Designing an antibody against a Pseudoalteromonas orphan protein

A lone tryptophan, set in a loop beside two aspartates, is the most distinctive residue of this site. The target is an orphan protein from Pseudoalteromonas, possibly just one domain of it, and the binder is an antibody Fv. All structures and outcomes here are model predictions, so experiments might show different effects on binding.

Target sequence: MSNEKQIIAEVAKFSDLNAAFKAVEANIVELGEERVSWDGDTSQEAVIKNKRLVEYYNKQRLQLLELEPSLAESSVIN

Starting design: VH: QVQLTESGPGLVAPSQSLSITCTVSGFSLTSSEIHWVRQPPGKGLEWLVVIGSGGNKHYNSALKSRLSISKDNSKSQVFLKMNSLQTDDTAMYYCARIGKPNYWGQGTTLTVSS VL: DIELTQSPATLSVTPGDSVSLSCRASQSTFSFLHWYQQKSHESPRLLIKYGFARVSGIPSRFSGSGSGTDFTLSINSVETEDFGMYFCQQDWYIPLTFGGGTKLEIK

Predicted starting complex, target first:
């Protein structure tokens, strides 16, 4: 009972996992492409904030890849 | 059409100073940073300095004492100066916009030789 | 400074072979690691951003993987136009740093 329900739940999560993975990759690219100014507000806070957000999404991406490594086969940037 | 074009003296004697100009077109220096990167013959790339859209500057600390960077937004030009040249400063010098979008000039060769 | 160590230094292959190039960082770059190609007498050309994201216009035979300190550039079925130098570059920390490169050459 519990093993079969766990397998069914993980198959359903795989469907959501692909959508989540694509969203996470899009967030990494969007935030990484958003330039923190090299000018006077290159304060530690401004530069670190954007890079910390990319770091947060990168950790989520890695967690999704641990669940399903084949997700990486669809990684493409436009 | 985005272009970055480096121009410099080509050959300089040791102990003298280098001045290289990067002329950009297809974007404004008021909306973008410009980096300088060099590559000794047959070797890898070494990042030197960046000047931001508002004029703030960040230097490679190993070279900071010999480098200066400035720009003229109205002429679309960025200027790199390096003092106390030695033979190991011989390299291809590139100006580049690194990031979004990524554009590199064709580079200009500096040879430091007596 | 974050030091980037690329291996192998040289990779000799025949067109049609598939290859992997390694870049290892002295400390975590998280996903701030990018790959460039440089052909003889040309400027560097950006291939992959953020360890995984292929730049628009780059052939699909190029792909990137890894994060943190260990990154791989893969070329599936090398074509004659792919021979040249490949560099990794990080921008997590100033100064920006480049790896020493891997030369991809025809066997």
């Amino acid at each position: 009972m519990s093993n079969e329900k766990q397998i069914i739940a993980e198959v359903a999560k795989f469907s959501d996992l692909n959508a989540a993975f694509k969203a996470v990759e899009a967030n990494i690219v969007e935030l990484g492409e958003e330039r923190v100014s090299w000018d006077g507000d290159t304060s530690q806070e401004a530069v670190i904030k954007n890079k910390r957000l990319v770091e947060y999404y990168n950790k989520q991406r890695l967690q999704l890849l641990e669940l399903e490594p084949s997700l990486a086969e669809s990684s493409v940037i436009n | 059409q985005v272009q970055l074009t480096e121009s410099g003296p080509g050959l300089v004697a040791p102990s003298q100073s280098l001045s290289i100009t990067c002329t950009v077109s297809g974007f404004s220096l008021t909306s973008s940073e410009i980096h300088w990167v060099r590559q000794p013959p047959g070797k890898g790339l070494e990042w030197l300095v960046v000047i931001g859209s508002g004029g703030n500057k960040h230097y490679n600390s190993a070279l900071k004492s010999r480098l200066s960077i400035s720009k003229d937004n109205s002429k679309s030009q960025v200027f790199l100066k390096m003092n106390s040249l030695q033979t190991d400063d011989t390299a291809m010098y590139y100006c580049a916009r690194i990031g979004k979008p990524n554009y590199w000039g064709q580079g200009t060769t500096l040879t430091v030789s007596s | 400074d974050i030091e980037l160590t690329q291996s192998p230094a040289t990779l000799s292959v025949t067109p049609g072979d598939s290859v992997s190039l390694s870049c290892r960082a002295s400390q975590s770059t998280f996903s701030f690691l990018h790959w460039y190609q440089q052909k003889s007498h040309e400027s560097p050309r950006l291939l992959i951003k953020y360890g995984f994201a292929r730049v628009s216009g780059i052939p699909s035979r190029f792909s990137g993987s890894g994060s943190g300190t260990d990154f791989t550039l893969s070329i599936n079925s090398v074509e004659t136009e792919d021979f040249g130098m490949y560099f990794c570059q990080q921008d997590w920390y100033i100064p920006l740093t480049f790896g020493g490169g891997t030369k991809l050459e025809i066997k």

Binder residues carry HC for heavy chain or LC for light chain, and unprefixed residues are the target's. Numbering is sequential along each chain, with no antibody scheme applied. Each candidate adds swaps to the best design so far, called the reference, and is compared with it.

At the start, both chains surround the tryptophan, W38, and CDR-H2 hydrogen-bonds to D39. The light chain also lies across helices bearing E25 to E33 and K51 to L62.

Q: What do LC R54S and LC V55T do in CDR-L2?

A: The candidate ranks far worse. Both original residues only graze the target's tail, around I77, and the variant has no reliable binding pose. Such faint contacts do not explain the drop.

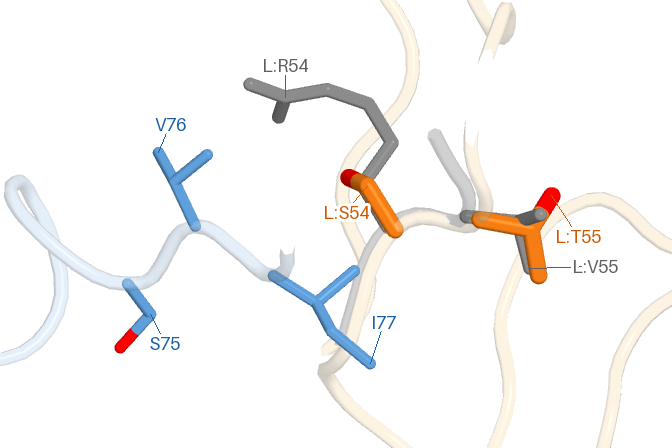
LC R54S and LC V55T laid onto the reference pose near S75, V76 and I77, with old side chains gray, new ones orange and target residues blue. These views use one predicted model apiece and draw its polar contacts as dashes; the description keeps to bonds found in a majority of the models.

Q: How does HC E33L in CDR-H1 fare alongside LC K49Y in the framework?

A: It ranks far worse, with no dependable pose. In the reference, HC E33 rests against W38 and LC K49 forms a salt bridge with the target's E33. Tyrosine cannot supply that positive charge, a plausible cause, though either swap could be responsible.

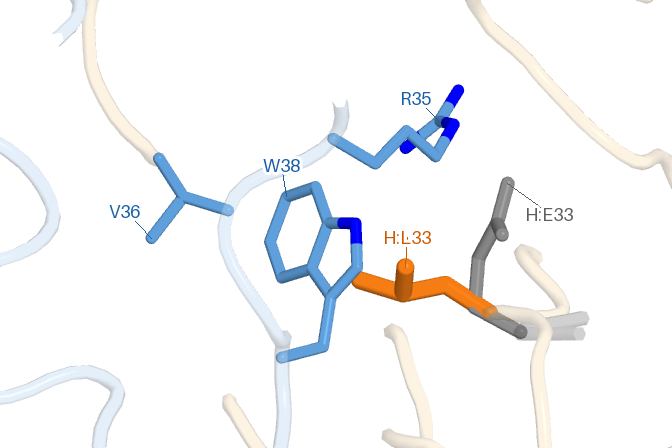
HC E33L laid onto the reference pose near R35, V36 and W38.

Q: What follows from HC G99R in CDR-H3, LC S31F in CDR-L1 and LC Y50F in CDR-L2?

A: The ranking is far worse, and no convincing complex forms. LC Y50 normally covers I28, V29 and G32 and hydrogen-bonds to E33 and the G32 backbone. Phenylalanine lacks its hydroxyl. The other swaps add bulk beside N58 and a positive charge near R35, so the blame cannot be assigned.

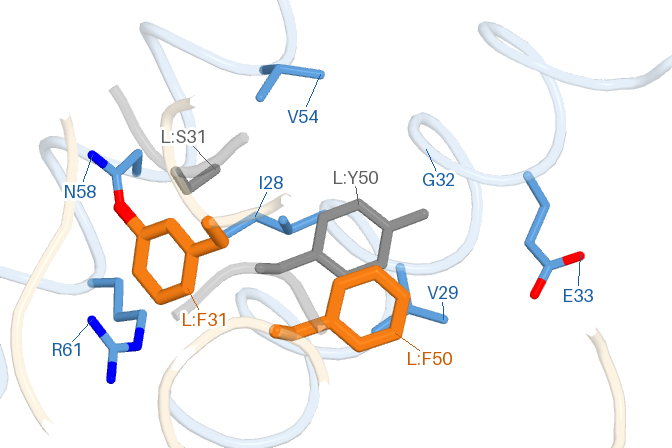
LC Y50F and LC S31F with I28, V29, G32, E33 and N58.

Q: What about LC F32L in CDR-L1 with LC A53I in CDR-L2?

A: This pair ranks far worse and leaves the pose uncertain. The LC F32 ring lies against K51 and V54, while LC A53 touches I77. Leucine may cover that helix less well than a flat ring, or isoleucine may crowd the tail.

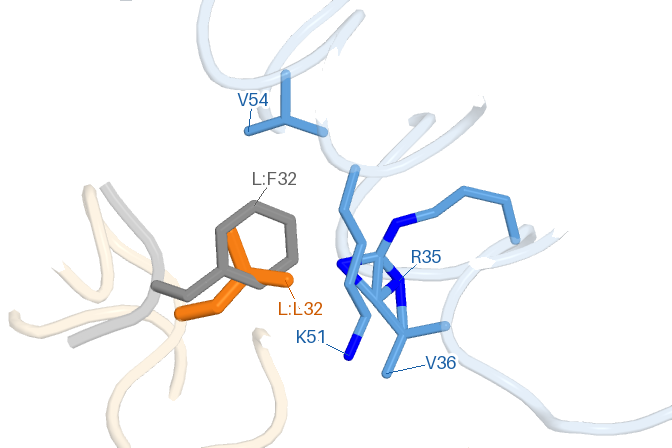
LC F32L with R35, V36, K51 and V54.

Q: How does the design respond to LC S31A in CDR-L1, plus LC W92Y and LC Y93S in CDR-L3?

A: It ranks better, and all three swaps enter the reference. LC Y92 keeps tryptophan's packing and backbone hydrogen bond with K51 and adds a hydrogen bond to E55. LC A31 still meets N58, while LC S93 gives up a faint touch on K51. The new bond may help, but no swap is tested alone.

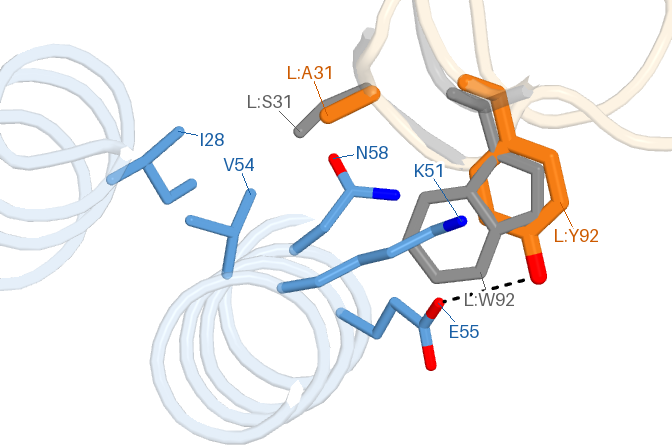
LC W92Y and LC S31A with K51, V54, E55 and N58.

Q: Where do HC G52A in CDR-H2 and LC F30I in CDR-L1 leave the ranking?

A: The candidate ranks better and becomes the reference. Alanine's methyl group packs against W38, which glycine only brushed. LC I30 extends phenylalanine's contact with E55 to K51 and V54. Both swaps plausibly give a closer nonpolar fit.

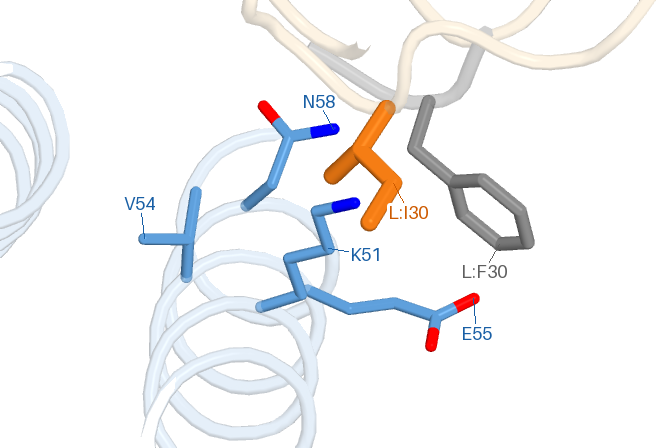
LC F30I with K51, V54, E55 and N58.

Q: What happens with HC N56M in CDR-H2 and LC Y92F in CDR-L3?

A: The ranking is about level, so the reference stays. Methionine lies against D39, where asparagine only skimmed W38. LC F92 loses a backbone bond to R35 but retains both interactions with K51, and LC F52 picks up V29. The hydroxyl of LC Y92 therefore seems dispensable.

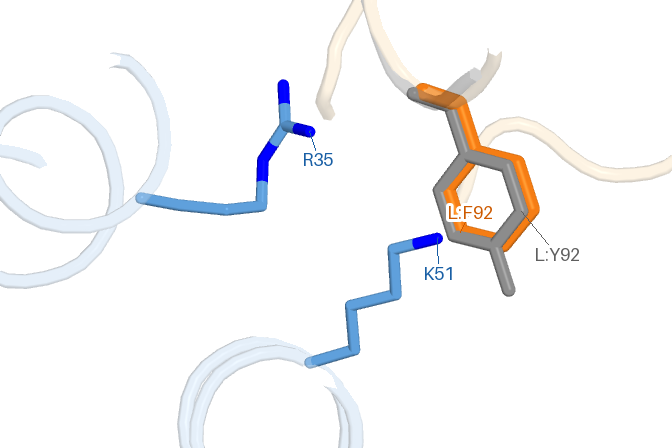
LC Y92F with R35 and K51.

Q: What comes of HC G54P in CDR-H2 and LC Y50W in CDR-L2?

A: They rank about the same as the reference and are not kept. Proline loses glycine's backbone bond to D39. LC W50 still covers V29, G32 and E33 and reaches V36, but gives up I28 and the hydrogen bonds to E33. Elsewhere LC S56 gains a backbone bond to N78, LC F52 gains V29, and LC I30 leaves K51. Gains and losses may cancel.

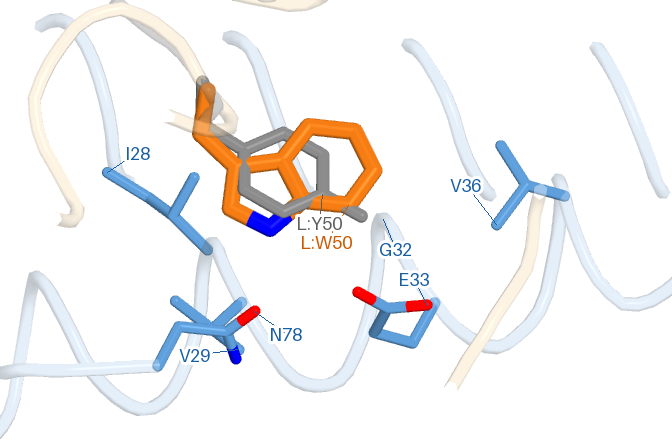
LC Y50W with I28, V29, G32, E33 and V36.

Q: How do HC N56F in CDR-H2 and LC F52H in CDR-L2 compare?

A: They rank far worse, without a trustworthy pose. LC F52 sits on I28 and the side chains of E25 and R61, a patch that may suit the smaller, more polar histidine poorly. HC N56 hardly meets W38, but a rigid ring there could also interfere.

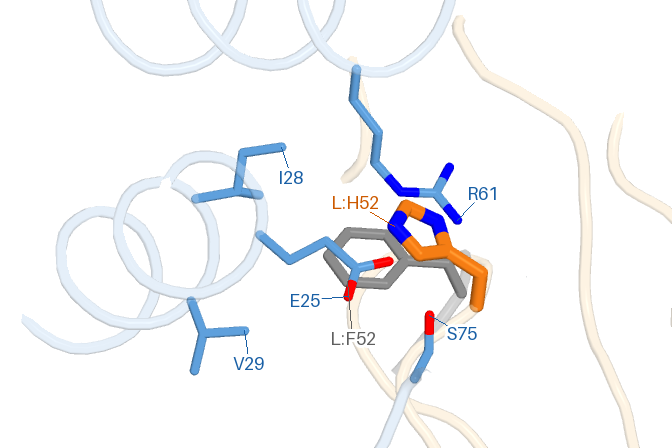
LC F52H laid onto the reference pose near E25, I28, V29 and R61.

Q: What is the effect of HC A52P in CDR-H2 with LC K49E in the framework?

A: The design ranks far worse and finds no settled pose. LC K49 pairs with E33 and touches I77, so glutamate would replace attraction with repulsion. Proline may also distort the loop where HC A52 meets W38.

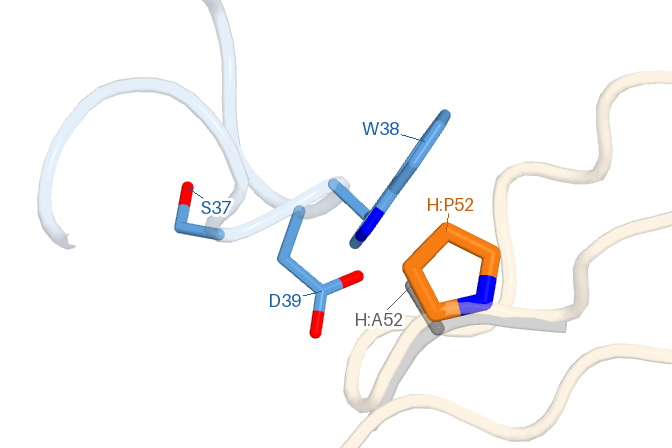
HC A52P laid onto the reference pose near S37, W38 and D39.

Q: And LC F32W in CDR-L1 together with LC Y50E in CDR-L2?

A: Far worse is how this pair ranks, and its placement is unreliable. Tryptophan may be too large where LC F32 fits against R35 and V54. Glutamate removes the LC Y50 ring from the stretch between I28 and E33 and brings a negative charge near that acid.

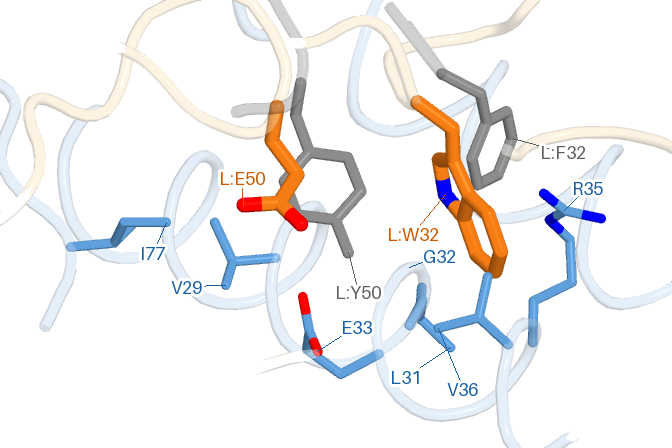
LC F32W and LC Y50E laid onto the reference pose near V29, G32, E33 and R35.

Q: What results from HC A52D in CDR-H2 and LC F32Y in CDR-L1?

A: This candidate ranks better, and both swaps carry forward. LC Y32 keeps V54 and trades R35 for G32 and K51. HC D52 exchanges packing on W38 for a hydrogen bond to the G40 backbone, although it sits near the like charges of D39 and D41.

Around them, HC N56 gains G40, LC F52 gains V29, and LC Y50 bonds to the G32 backbone. Hydrogen bonds from HC S53 to D39 and from LC Y50 to the E33 side chain disappear. The new fit apparently outweighs any repulsion, but neither swap can claim the credit alone.

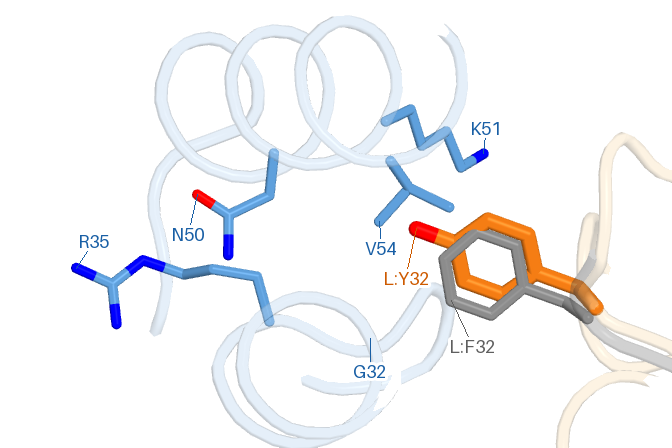
LC F32Y with G32, R35, K51 and V54.

Q: How does HC V50M in CDR-H2 do with LC F52Q in CDR-L2?

A: It ranks far worse, with no credible pose. HC V50 borders W38, where the longer methionine may not fit. Glutamine removes the ring covering E25, I28, V29 and R61. As with histidine, a polar replacement for LC F52 accompanies a large drop.

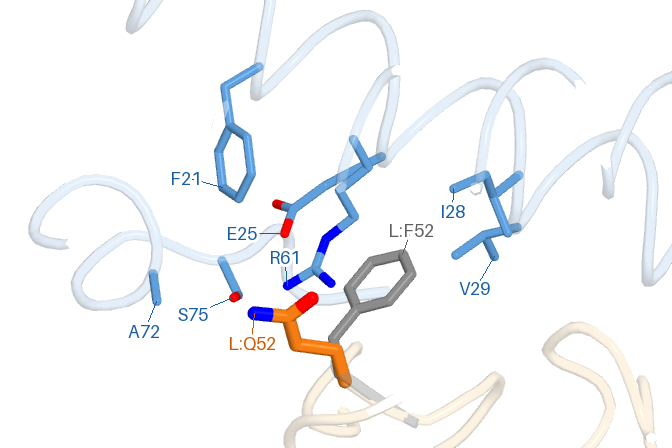
LC F52Q laid onto the reference pose near E25, I28, V29 and R61.

Q: What about LC K49H in the framework and LC A53Y in CDR-L2?

A: The pair ranks far worse and cannot be placed with confidence. Histidine is short and mostly neutral, a poor substitute in the salt bridge to E33. LC A53 only grazes V29, yet tyrosine, like isoleucine earlier, may need more room than exists.

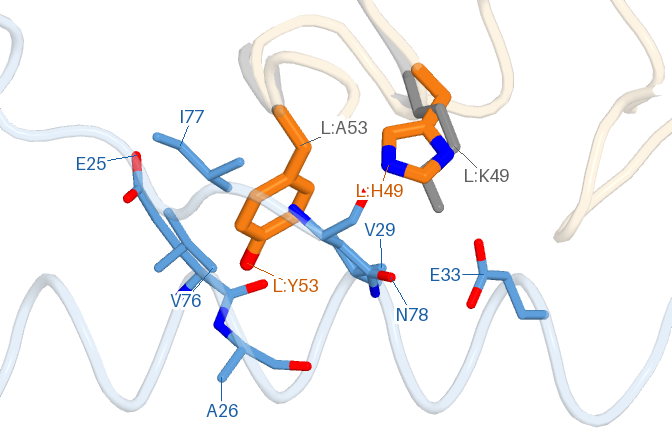
LC A53Y and LC K49H laid onto the reference pose near V29, E33 and I77.

Q: What changes with LC I30L in CDR-L1 and LC L96H in CDR-L3?

A: The ranking becomes far worse. Leucine keeps V54 and E55 and adds K51, histidine still meets W38, and HC E33 gains bonds to R35 and W38. However, HC D52 and HC N56 lose G40, and LC Y32 loses K51. A polar ring beside W38 may be costly, though the contacts do not clearly account for so large a fall.

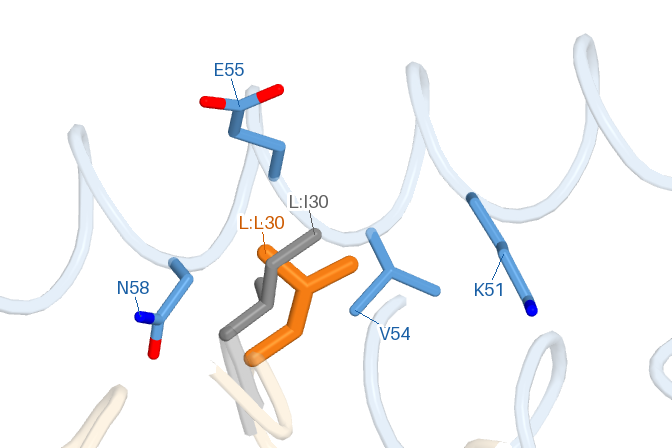
LC I30L with K51, V54, E55 and N58.

Q: How do HC N56S in CDR-H2, HC G99L in CDR-H3 and LC S93L in CDR-L3 perform?

A: The ranking hardly moves, and the reference holds. HC L99 packs against E33, V36 and W38, where glycine made little contact. HC S56 loses asparagine's bond to D41 and most of its contact with G40, while LC L93 stays peripheral. LC Y50 gains I28 and LC S67 bonds to N58, but the added contacts bring no net benefit.

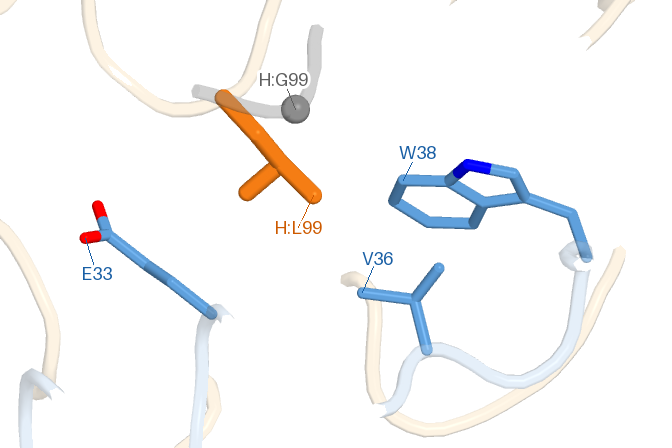
HC G99L with E33, V36 and W38.

Q: What do LC Y32L in CDR-L1 and LC Y92R in CDR-L3 produce?

A: They give a design that ranks far worse and lacks a reliable pose. Both tyrosines lie against K51, with LC Y32 also covering G32 and V54. The swaps remove both rings, and arginine may be repelled by that lysine.

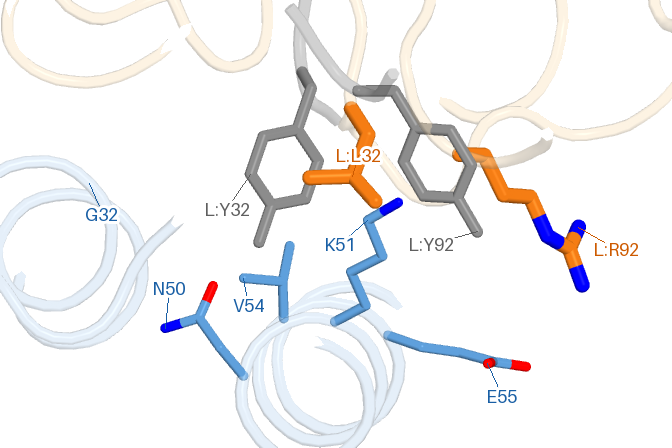
LC Y32L and LC Y92R with G32, K51, V54 and E55.

Q: How does HC K100H in CDR-H3 fare with LC Y32T in CDR-L1?

A: This one ranks far worse. Histidine keeps lysine's contact with E33, reaches I77 and N78, and adds hydrogen bonds to E33 and N78. Threonine, however, loses the tyrosine's hold on G32, K51 and V54. LC Y50, LC F52 and LC D91 also let go of the G32 backbone bond, V29 and W38, respectively. New contacts toward the tail apparently cannot compensate.

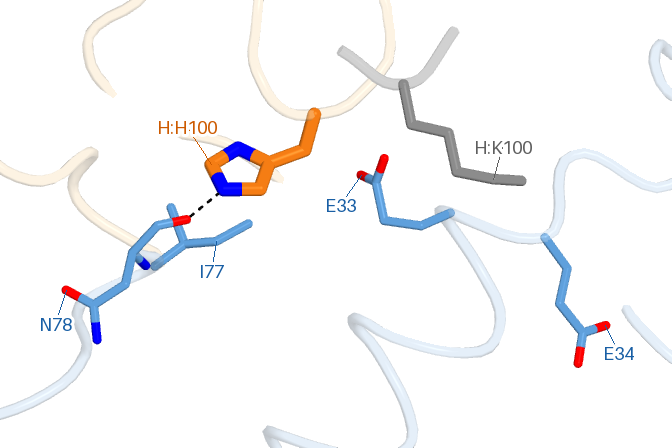
HC K100H with E33, E34, I77 and N78.

The best design overall is the reference established by HC A52D and LC F32Y. It ranks far better than the start and has a confidently predicted interface. Relative to the start, it carries HC G52D and LC F30I, S31A, F32Y, W92Y and Y93S.

Final design: VH: QVQLTESGPGLVAPSQSLSITCTVSGFSLTSSEIHWVRQPPGKGLEWLVVIDSGGNKHYNSALKSRLSISKDNSKSQVFLKMNSLQTDDTAMYYCARIGKPNYWGQGTTLTVSS VL: DIELTQSPATLSVTPGDSVSLSCRASQSTIAYLHWYQQKSHESPRLLIKYGFARVSGIPSRFSGSGSGTDFTLSINSVETEDFGMYFCQQDYSIPLTFGGGTKLEIK

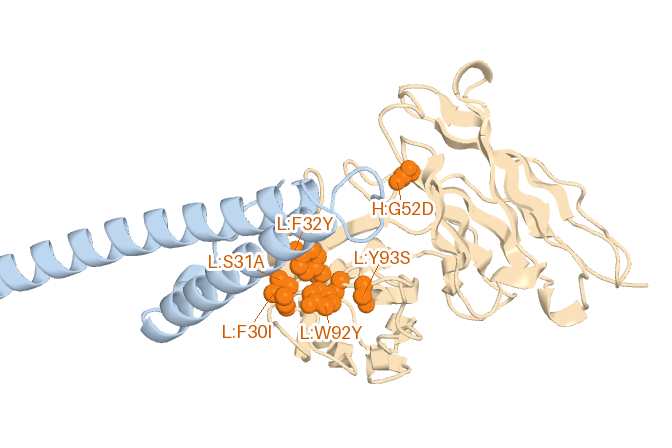
The final complex, with the target pale blue, the binder pale orange and side chains that differ from the start as orange spheres.

What this target wants must be inferred, because every candidate combines swaps. The predictions favor enclosing W38 with HC E33, H35, V50 and H58 and LC D91, I94 and L96, while HC D52 and HC N56 hydrogen-bond to G40 and D41. On the helices, they favor lysine at LC 49 opposite E33, phenylalanine at LC 52 over I28 and V29, and tyrosine or tryptophan at LC 50. Around K51 and V54, they favor isoleucine at LC 30, tyrosine or phenylalanine at LC 32, and an aromatic ring at LC 92.

The predictions argue against losing the LC 49 charge, making LC 52 polar, enlarging LC 53, or moving LC 32 away from a single ring. They also suggest leaving LC R54 and LC V55 alone and keeping the residues beside W38 at HC 50 and LC 96 compact and nonpolar.